Substitutions in a minibinder against ribonuclease P protein

The target is the ribonuclease P protein component from Gammaproteobacteria.

Target sequence: MERPVPGQGYGFPRSHRLVSPVEFRSVFEEAFRSSDSWLTVLARPNDRAHARLGLALSRKQIRKAVDRNRIKRLVRESFRCRQAELGAFDYVVMARTPATAVNSAVLRRALEKHWLRLTRRCSDSSSP

Starting binder sequence: MDDYDEFLDEIDELFPGDDEALREVRELVESLRGRSDLFEEAVRSFRALVRILRASGFSQEEIYAQADEFLELFLEESR

Predicted complex (target, then binder):
């Protein structure tokens, strides 16, 4: 069995990003949610062949660009590595200020638990 | 009139006593005057965002910050 192909051709292309306000609104209106004191992750089924990711990090809450960029990179890397497992869902990730003070390994593990919870719930809700 | 005033009243209930936050949101909403389809989208999105952030345990300051950033996105889209 061939392993998933990592990397450049399957990275984080524009088609895998939520960009417009309408795309974000559709997730906000009806989504499964997984939250802790650092992160909130939303998931809504889409009608595409792959997952998409949107990041909603407030500049007023997380004022330092270095903090926002660290969180963005961590989320994008985790999303990229898990694309095949995330299904056809639109995801939105929001971070709260305490996320800036937690080390990246702990934050990454928290995010991966959110992915797992959401993919299980979305699968369960689509069965009869 | 009016739909904008109703929305601003709703915002007043969410952020009581925070005149600066209200001024910023009022300016953003006013920039959507005359653009009724975009305004309606912004209102729906704002309501959906506030609802899900409250369910997530966000404070009023956090909700304001997210909502303000999101409304600015509507302004950028309209350019």
């Amino acid at each position: 069995m061939e392993r998933p192909v990592p990397g450049q051709g399957y990275g984080f292309p524009r088609s895998h990003r939520l960009v417009s306000p309408v795309e974000f609104r559709s997730v906000f209106e009806e989504a499964f949610r997984s939250s802790d004191s650092w992160l909130t992750v939303l998931a809504r089924p889409n009608d595409r062949a792959h997952a998409r990711l949107g990041l909603a990090l407030s500049r007023k809450q997380i004022r330092k660009a270095v903090d926002r960029n660290r969180i963005k990179r961590l989320v994008r890397e985790s999303f990229r590595c898990r694309q095949a497992e995330l299904g056809a869902f639109d995801y939105v990730v929001m971070a709260r200020t305490p996320a800036t003070a937690v080390n990246s390994a702990v934050l990454r593990r928290a995010l991966e638990k959110h992915w797992l919870r959401l993919t299980r719930r979305c699968s369960d809700s689509s069965s009869p | 009139m009016d739909d904008y005033d109703e929305f601003l009243d709703e915002i007043d209930e969410l952020f009581p006593g925070d005149d600066e936050a209200l001024r910023e949101v009022r300016e953003l909403v006013e920039s959507l005057r005359g653009r009724s389809d975009l305004f309606e989208e912004a209102v729906r999105s704002f309501r959906a965002l506030v609802r899900i952030l409250r369910a997530s345990g966000f404070s009023q300051e956090e909700i304001y910050a997210q909502a303000d950033e999101f409304l600015e996105l509507f302004l950028e889209e309209s350019r």

Nothing here is measured; all structures and effects on binding are predictions.

We begin with Phe58Trp/Asp68Tyr. The binder's Phe58, in the loop between helices 3 and 4, rests on target Thr40 and Arg96, while Asp68 in helix 4 forms a salt bridge with target Lys60. The variant is predicted to gain a great deal of affinity and becomes the reference for comparison. Trp58 hydrogen bonds to target Thr40 and extends over Met94 and Ala95, and Tyr68 lies against target Lys60. The indole's broader face and NH donor plausibly help, though either substitution could be responsible.

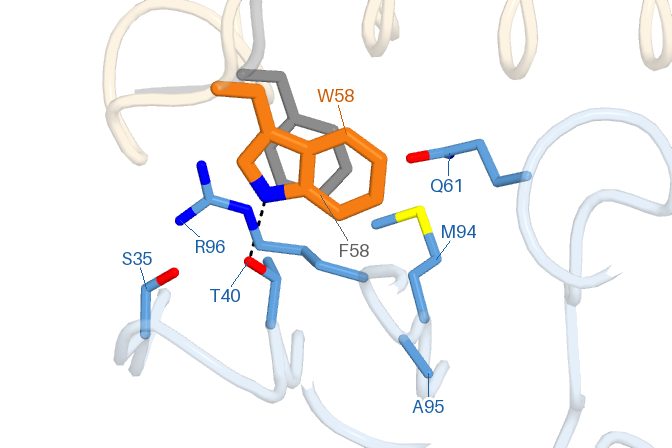
Phe58Trp, with the old side chain in gray, the new one in orange, and target residues including Thr40, Met94 and Arg96 in blue. Each close-up shows one of several predicted models, with close polar atoms joined by dashes; the discussion ignores those that don't recur across predictions.

Next is Ser45Asp/Ala48Leu in helix 3, where Ser45 touches target Arg25 and Ala48 sits against target Phe28 and Glu29. Predicted binding is greatly diminished. No reliable bound arrangement emerges, so I can only suspect that this face of the helix lacks room for larger side chains.

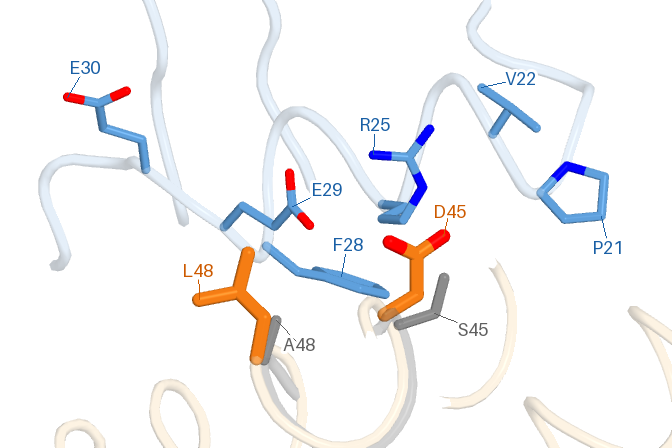
Ser45Asp/Ala48Leu laid onto the reference pose, near target Arg25, Phe28 and Glu29.

Glu41Asp/Glu69Asn/Glu77Leu replaces three binder glutamates. Glu41 in helix 3 pairs with target Arg25; in helix 4, Glu69 hydrogen bonds to target Ser58 and the backbone of Arg59 and Lys60, and Glu77 touches target Pro21. Against the reference, the variant likely ties on predicted binding, and it is not kept. Asp41 preserves the salt bridge, Leu77 still meets the proline and Asn69 stays against target Ser58, suggesting that Glu69's hydrogen bonds are dispensable.

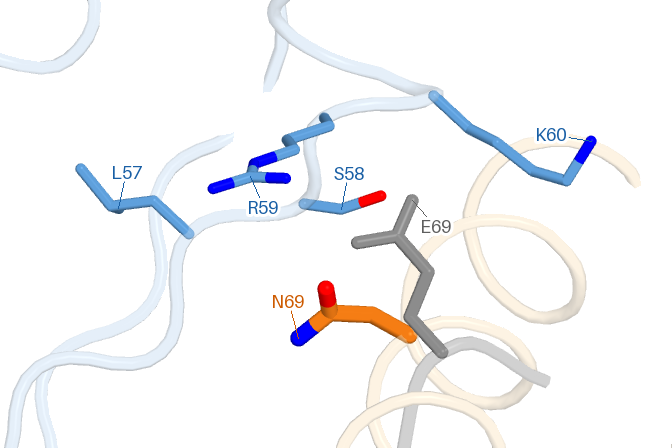
Glu69Asn beside target Ser58, Arg59 and Lys60.

Arg44Gln/Leu53Ala alters helix 3, where Arg44 bridges to target Glu29 while lying against the like-charged Arg25, and Leu53 contacts target Met94. Modelled binding worsens. Gln44 still touches target Arg25 but forms no salt bridge, and Ala53 makes no steady contact. Those losses probably outweigh any relief of charge repulsion.

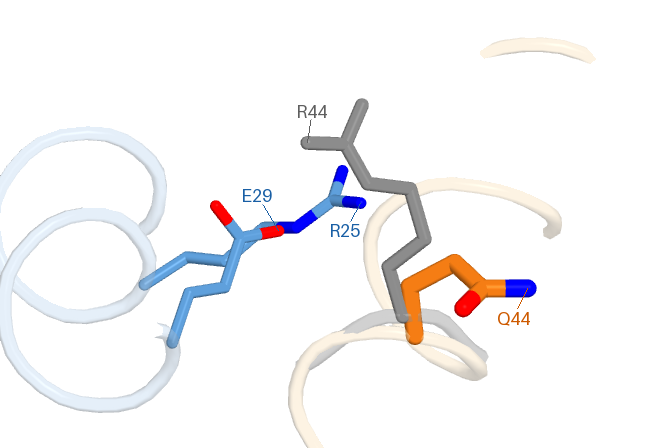
Arg44Gln with target Arg25 and Glu29.

Glu69Asn now comes alone, replacing the glutamate that hydrogen bonds to the target loop from Ser58 to Lys60. The variant is expected to keep about the same affinity, and the reference stands. Asn69 touches target Ser58 and retains a bond to the Arg59 backbone, so neither glutamate's charge nor its length seems necessary.

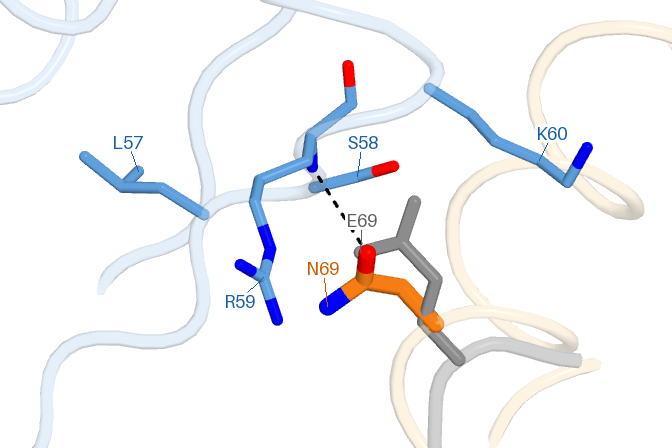
Glu69Asn along the target loop from Leu57 to Lys60.

Consider Leu49Phe/Leu53Gln/Glu77Asp. Both helix 3 leucines touch target Met94, Leu49 also meets target Phe28, and Glu77 lies on target Pro21. Computed binding is sharply reduced. The new residues keep those partners, but elsewhere Trp58 loses its packing against target Thr40, and Phe70 leaves target Pro21. An added ring and a polar amide may unsettle a hydrophobic patch that leucines fit well.

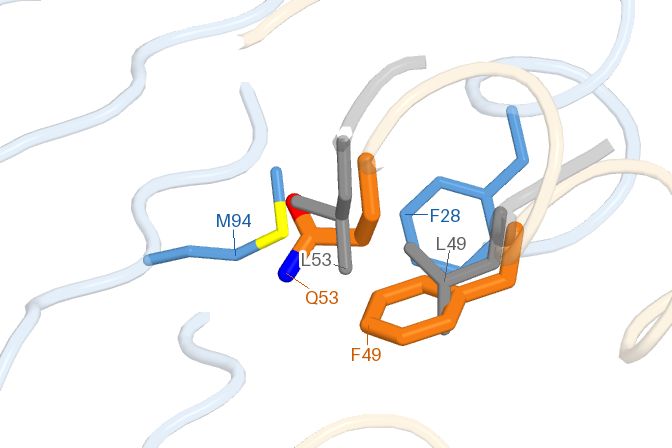
Leu49Phe/Leu53Gln with target Phe28 and Met94.

Arg44Glu/Ile52Lys/Ser56Gln runs along helix 3. Arg44 pairs with target Glu29, Ile52 rests on target Leu42, and Ser56 only grazes target Arg33, Ser35, Thr40 and Arg96. Against the reference, this likely loses heavily on predicted binding, and the binder cannot be placed with confidence. Charge is a plausible cause: Glu44 would face target Glu29, and Lys52 would sit on a hydrophobic spot near target Arg33.

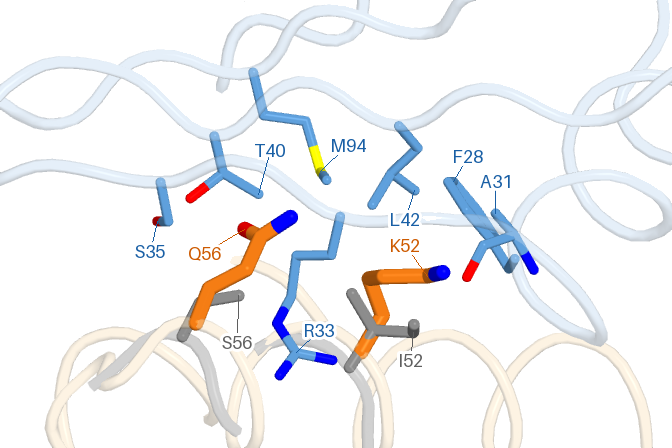
Ile52Lys/Ser56Gln laid onto the reference pose, near target Arg33, Thr40 and Leu42.

In Ser45Glu/Phe70Tyr/Phe74Leu, the outgoing serine touches target Arg25 and both helix 4 phenylalanines contact target Pro21, with Phe70 also meeting target Phe24 and Phe28. Predicted binding worsens greatly. There is no trustworthy complex to inspect, but crowding at binder position 45 or a hydroxyl inside the aromatic cluster could be to blame.

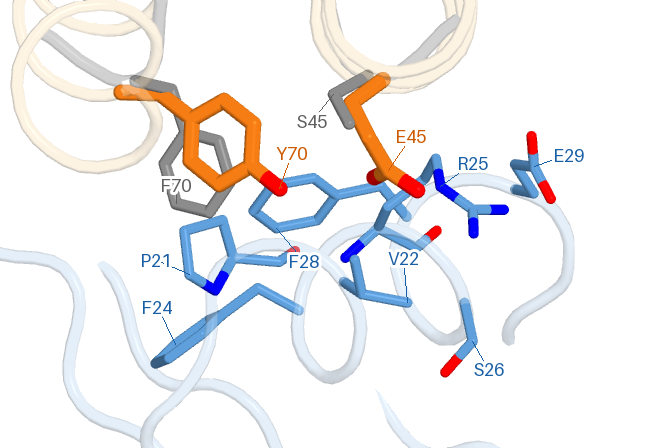
Ser45Glu/Phe70Tyr laid onto the reference pose, near target Pro21, Phe24, Arg25 and Phe28.

Glu69Met/Phe74Asn replaces the glutamate bonded to the target's Ser58 loop and a ring lying on target Pro21. The variant is predicted to retain roughly the reference's affinity and is not carried forward. Met69 lies along target Ala56, Leu57 and Ser58, perhaps trading hydrogen bonds for packing. Asn74 still touches the proline, so a ring seems optional there.

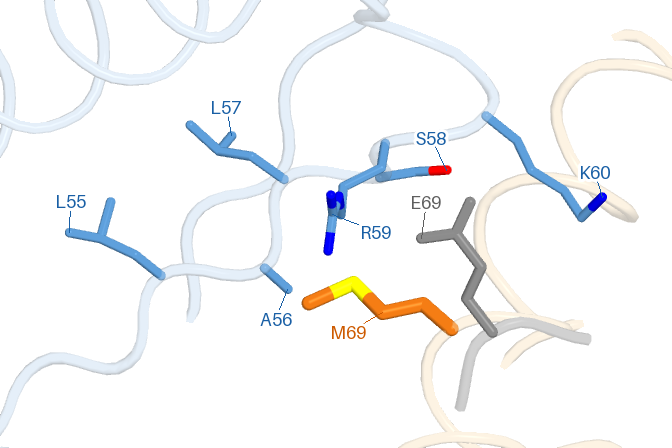
Glu69Met beside target Ala56, Leu57 and Ser58.

Here Leu73Phe is examined, at a helix 4 leucine that only brushes target Pro21. Modelled binding is enhanced, and this becomes the reference. Phe73 reaches target Arg3, Ser20, Pro21 and Phe24. As the only substitution it earns the credit, probably because the ring fills space that leucine leaves open.

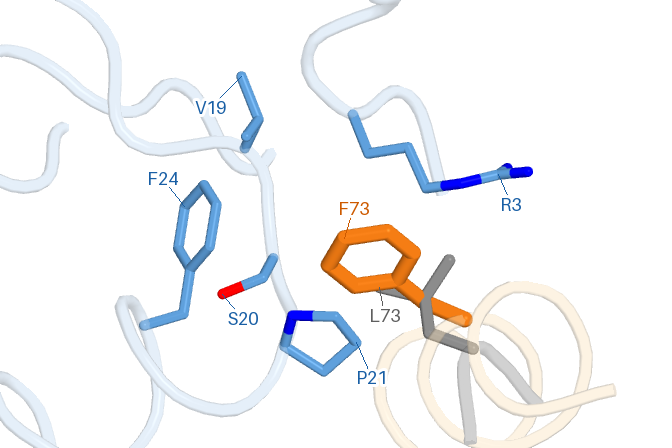
Leu73Phe with target Arg3, Ser20, Pro21 and Phe24.

In Asp9Arg/Ile52Val/Phe74Ile, Asp9 of helix 1 has no steady target contact, Ile52 touches target Leu42, and Phe74 touches target Pro21. Against the reference, the variant likely wins on predicted binding, and all three substitutions are kept. Val52 meets target Arg33 as well as Leu42, Ile74 stays on the proline, and the binder's Ala65 backbone gains a hydrogen bond to target Ser58. Smaller hydrophobic residues may let the helices settle better, though no single contribution is isolated.

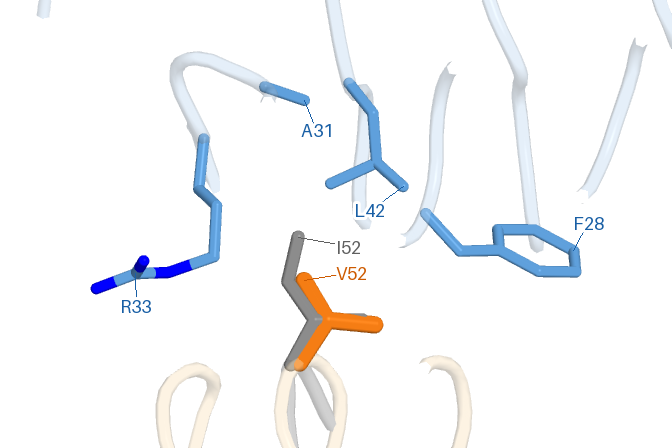
Ile52Val among target Phe28, Arg33 and Leu42.

Then comes Ser45Phe/Ala48Phe/Gln66Ala. Ser45 and Ala48 face the target helix carrying Arg25, Phe28 and Glu29, while Gln66 in helix 4 hydrogen bonds to target Gln61 and the Ala56 backbone and touches Met94. Computed binding falls steeply. Both rings find contacts on that target helix, but Ala66 loses the hydrogen bonds, and the salt bridge from Arg44 to target Glu29 disappears. The added bulk may wedge the helices apart while a polar anchor is lost.

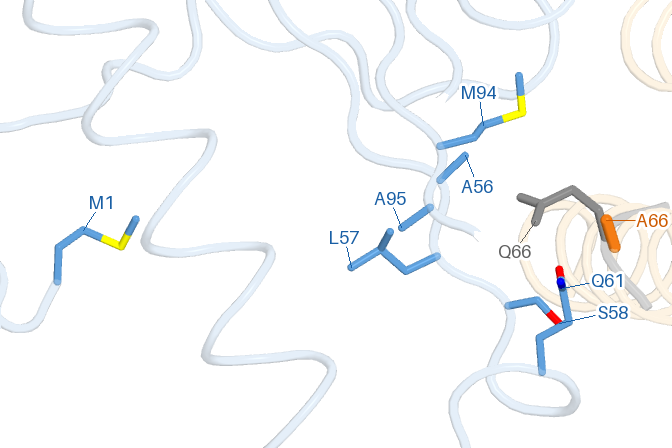
Gln66Ala with target Ala56, Ser58, Gln61 and Met94.

Ala48Gln/Glu69His/Phe70Tyr changes the alanine against target Phe28 and Glu29, the glutamate now paired with target Arg59, and the ring among target Pro21, Phe24 and Phe28. The variant is expected to lose affinity. Gln48 keeps its neighbours, His69 touches target Leu57 and Ser58 without the salt bridge, and Tyr70 adds a hydrogen bond to the target's Pro21 backbone. Since binder position 69 tolerates other residues, I suspect bulk at 48 or the cost of burying a hydroxyl at 70.

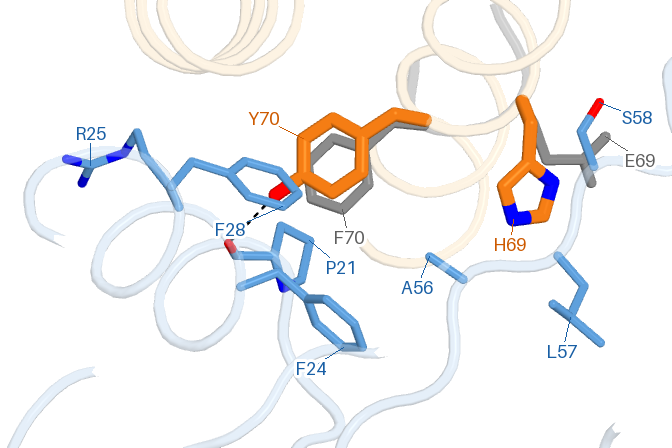
Glu69His/Phe70Tyr with target Pro21, Phe24, Phe28, Leu57 and Ser58.

With Asp19Pro/Phe46His/Ala55Arg, neither Asp19 in helix 2 nor Phe46 in helix 3 steadily touches the target, while Ala55, late in helix 3, meets target Arg33. Predicted binding is strengthened, making this the reference. Arg55 still lies against target Arg33, despite the like charge, and Pro19 and His46 remain outside the interface. The contacts do not explain the gain.

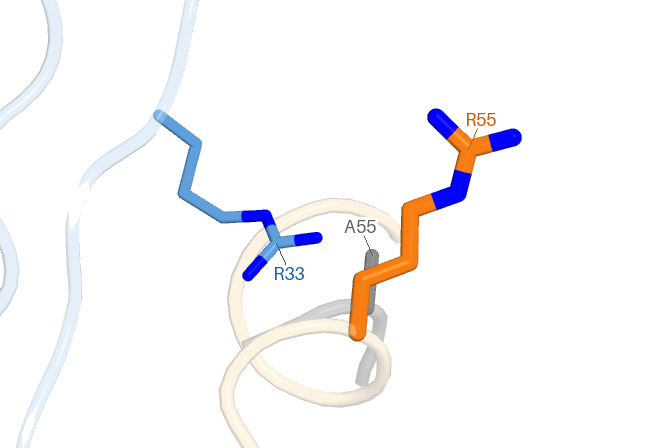
Ala55Arg beside target Arg33.

Glu62Leu/Tyr64Leu/Ala65Gly falls early in helix 4. Glu62 bridges to target Arg96 and touches Gln61, Tyr64 rests on target Lys60, and Ala65 contacts target Lys60 and Gln61 while its backbone bonds to target Ser58. Against the reference, the variant likely loses on modelled binding. Leu62 keeps only target Gln61, Leu64 has no steady partner, and Gly65 scarcely reaches target Lys60. The lost contacts probably matter, and glycine may also loosen the helix.

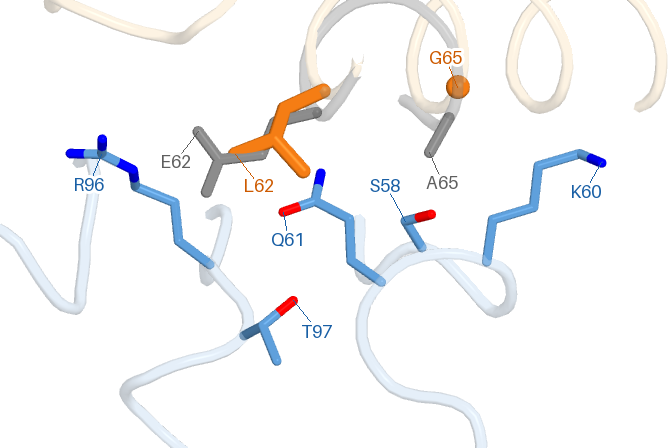
Glu62Leu/Ala65Gly with target Ser58, Lys60, Gln61 and Arg96.

Leu49Tyr changes just the helix 3 leucine resting on target Phe28. Predicted binding worsens. Tyr49 reaches target Met94 too, but the binder's Val52 and Arg55 both lose target Arg33. An aromatic ring here may shift the helix, which would also fit the earlier variant containing Leu49Phe.

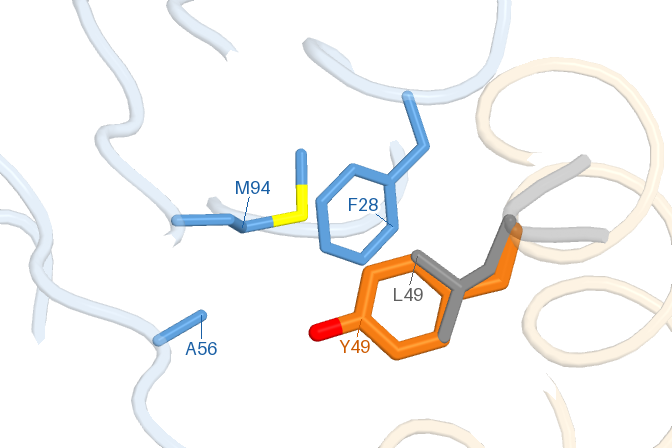
Leu49Tyr with target Phe28, Ala56 and Met94.

Ser45Glu/Glu62Asp/Gln66His replaces the serine against target Arg25, the glutamate paired with target Arg96, and the glutamine bonded to the target's Ala56 backbone. The variant is predicted to lose much of its affinity and yields no dependable docking. Crowding at binder position 45 is again plausible, and aspartate and histidine may fail to reach the old polar partners.

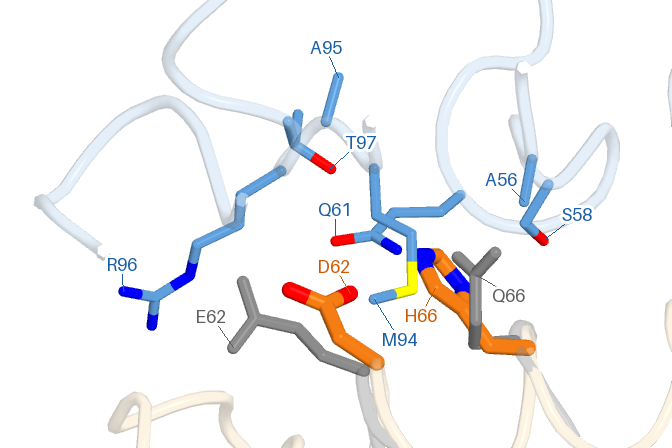
Glu62Asp/Gln66His laid onto the reference pose, near target Ala56, Gln61 and Arg96.

Now take Arg55Trp/Gln66Leu/Phe73Ile. Arg55 touches target Arg33, Gln66 bonds to target Ala56 and touches Met94, and Phe73 covers target Ser20, Pro21 and Phe24. Computed binding is greatly diminished. Trp55 keeps its partner, Leu66 lies against target Ala56, Leu57, Ser58 and Met94 without the hydrogen bond, and Ile73 has no steady contact. Losing both that bond and the ring's packing is the likely cost.

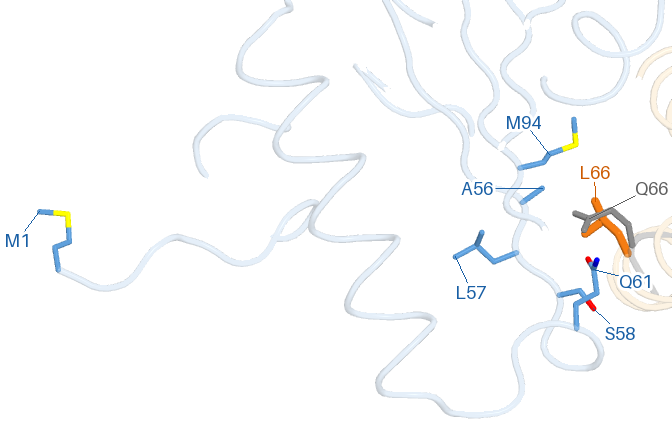
Gln66Leu with target Ala56, Leu57, Ser58 and Met94.

In Arg44Glu/Ile74Tyr/Glu77Ser, the outgoing arginine bridges to target Glu29 beside Arg25, and both helix 4 residues touch target Pro21. Against the reference, this likely loses on predicted binding. Tyr74 and Ser77 stay on the proline, while Glu44 touches only target Arg25. The missing salt bridge is my best guess, since every variant replacing Arg44 fares worse.

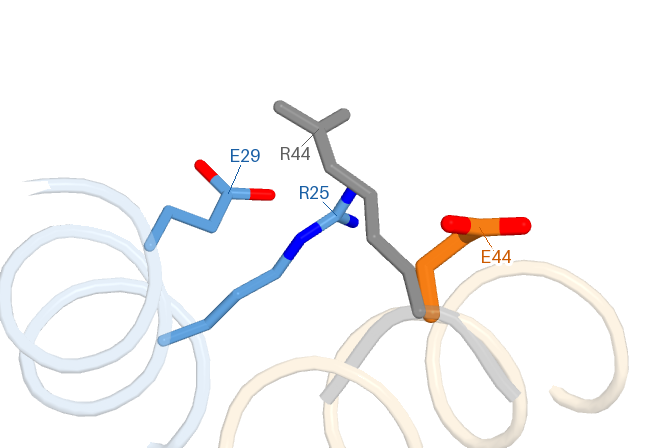
Arg44Glu with target Arg25 and Glu29.

The best design overall carries Asp9Arg/Asp19Pro/Phe46His/Ile52Val/Ala55Arg/Phe58Trp/Asp68Tyr/Leu73Phe/Phe74Ile. It is predicted to bind far better than the starting binder, through a confidently modelled interface.

Final binder sequence: MDDYDEFLREIDELFPGDPEALREVRELVESLRGRSDLFEEAVRSHRALVRVLRRSGWSQEEIYAQAYEFLEFILEESR

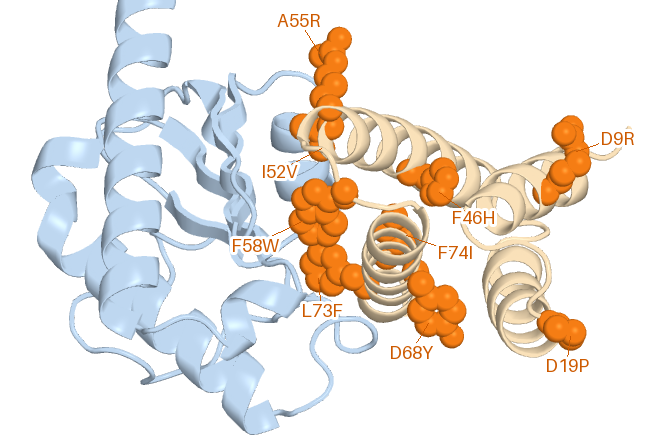
The whole final complex, with the target in pale blue, the binder in pale orange, and side chains that differ from the start as orange spheres.

The predictions favor a binder that uses helices 3 and 4 and their connecting loop to cover the target's hydrophobic surface. That means phenylalanines at binder positions 70 and 73 over target Pro21 and Phe24, leucines at 49 and 53 against target Phe28 and Met94, and a compact branched residue at 52 on target Leu42. Trp58 over target Thr40 and Tyr68 against target Lys60 are favored as a pair; only the gain from Phe73 is shown in isolation. Around this core, the predictions favor keeping three polar links: Arg44 to target Glu29, Glu62 to target Arg96, and Gln66 to the target's Ala56 backbone. Binder positions 69, 74 and 77 appear more forgiving.

The predictions argue against enlarging the binder's Ser45 or Ala48, putting a ring at 49 or a hydroxyl at 70, shrinking Leu53 or making it polar, and placing lysine at 52. Most of these warnings come from combined substitutions, so the blame is inferred. Taken together, they favor small side chains where helix 3 meets the target helix, aliphatic ones in the middle of the patch, and large rings where there is room to fill.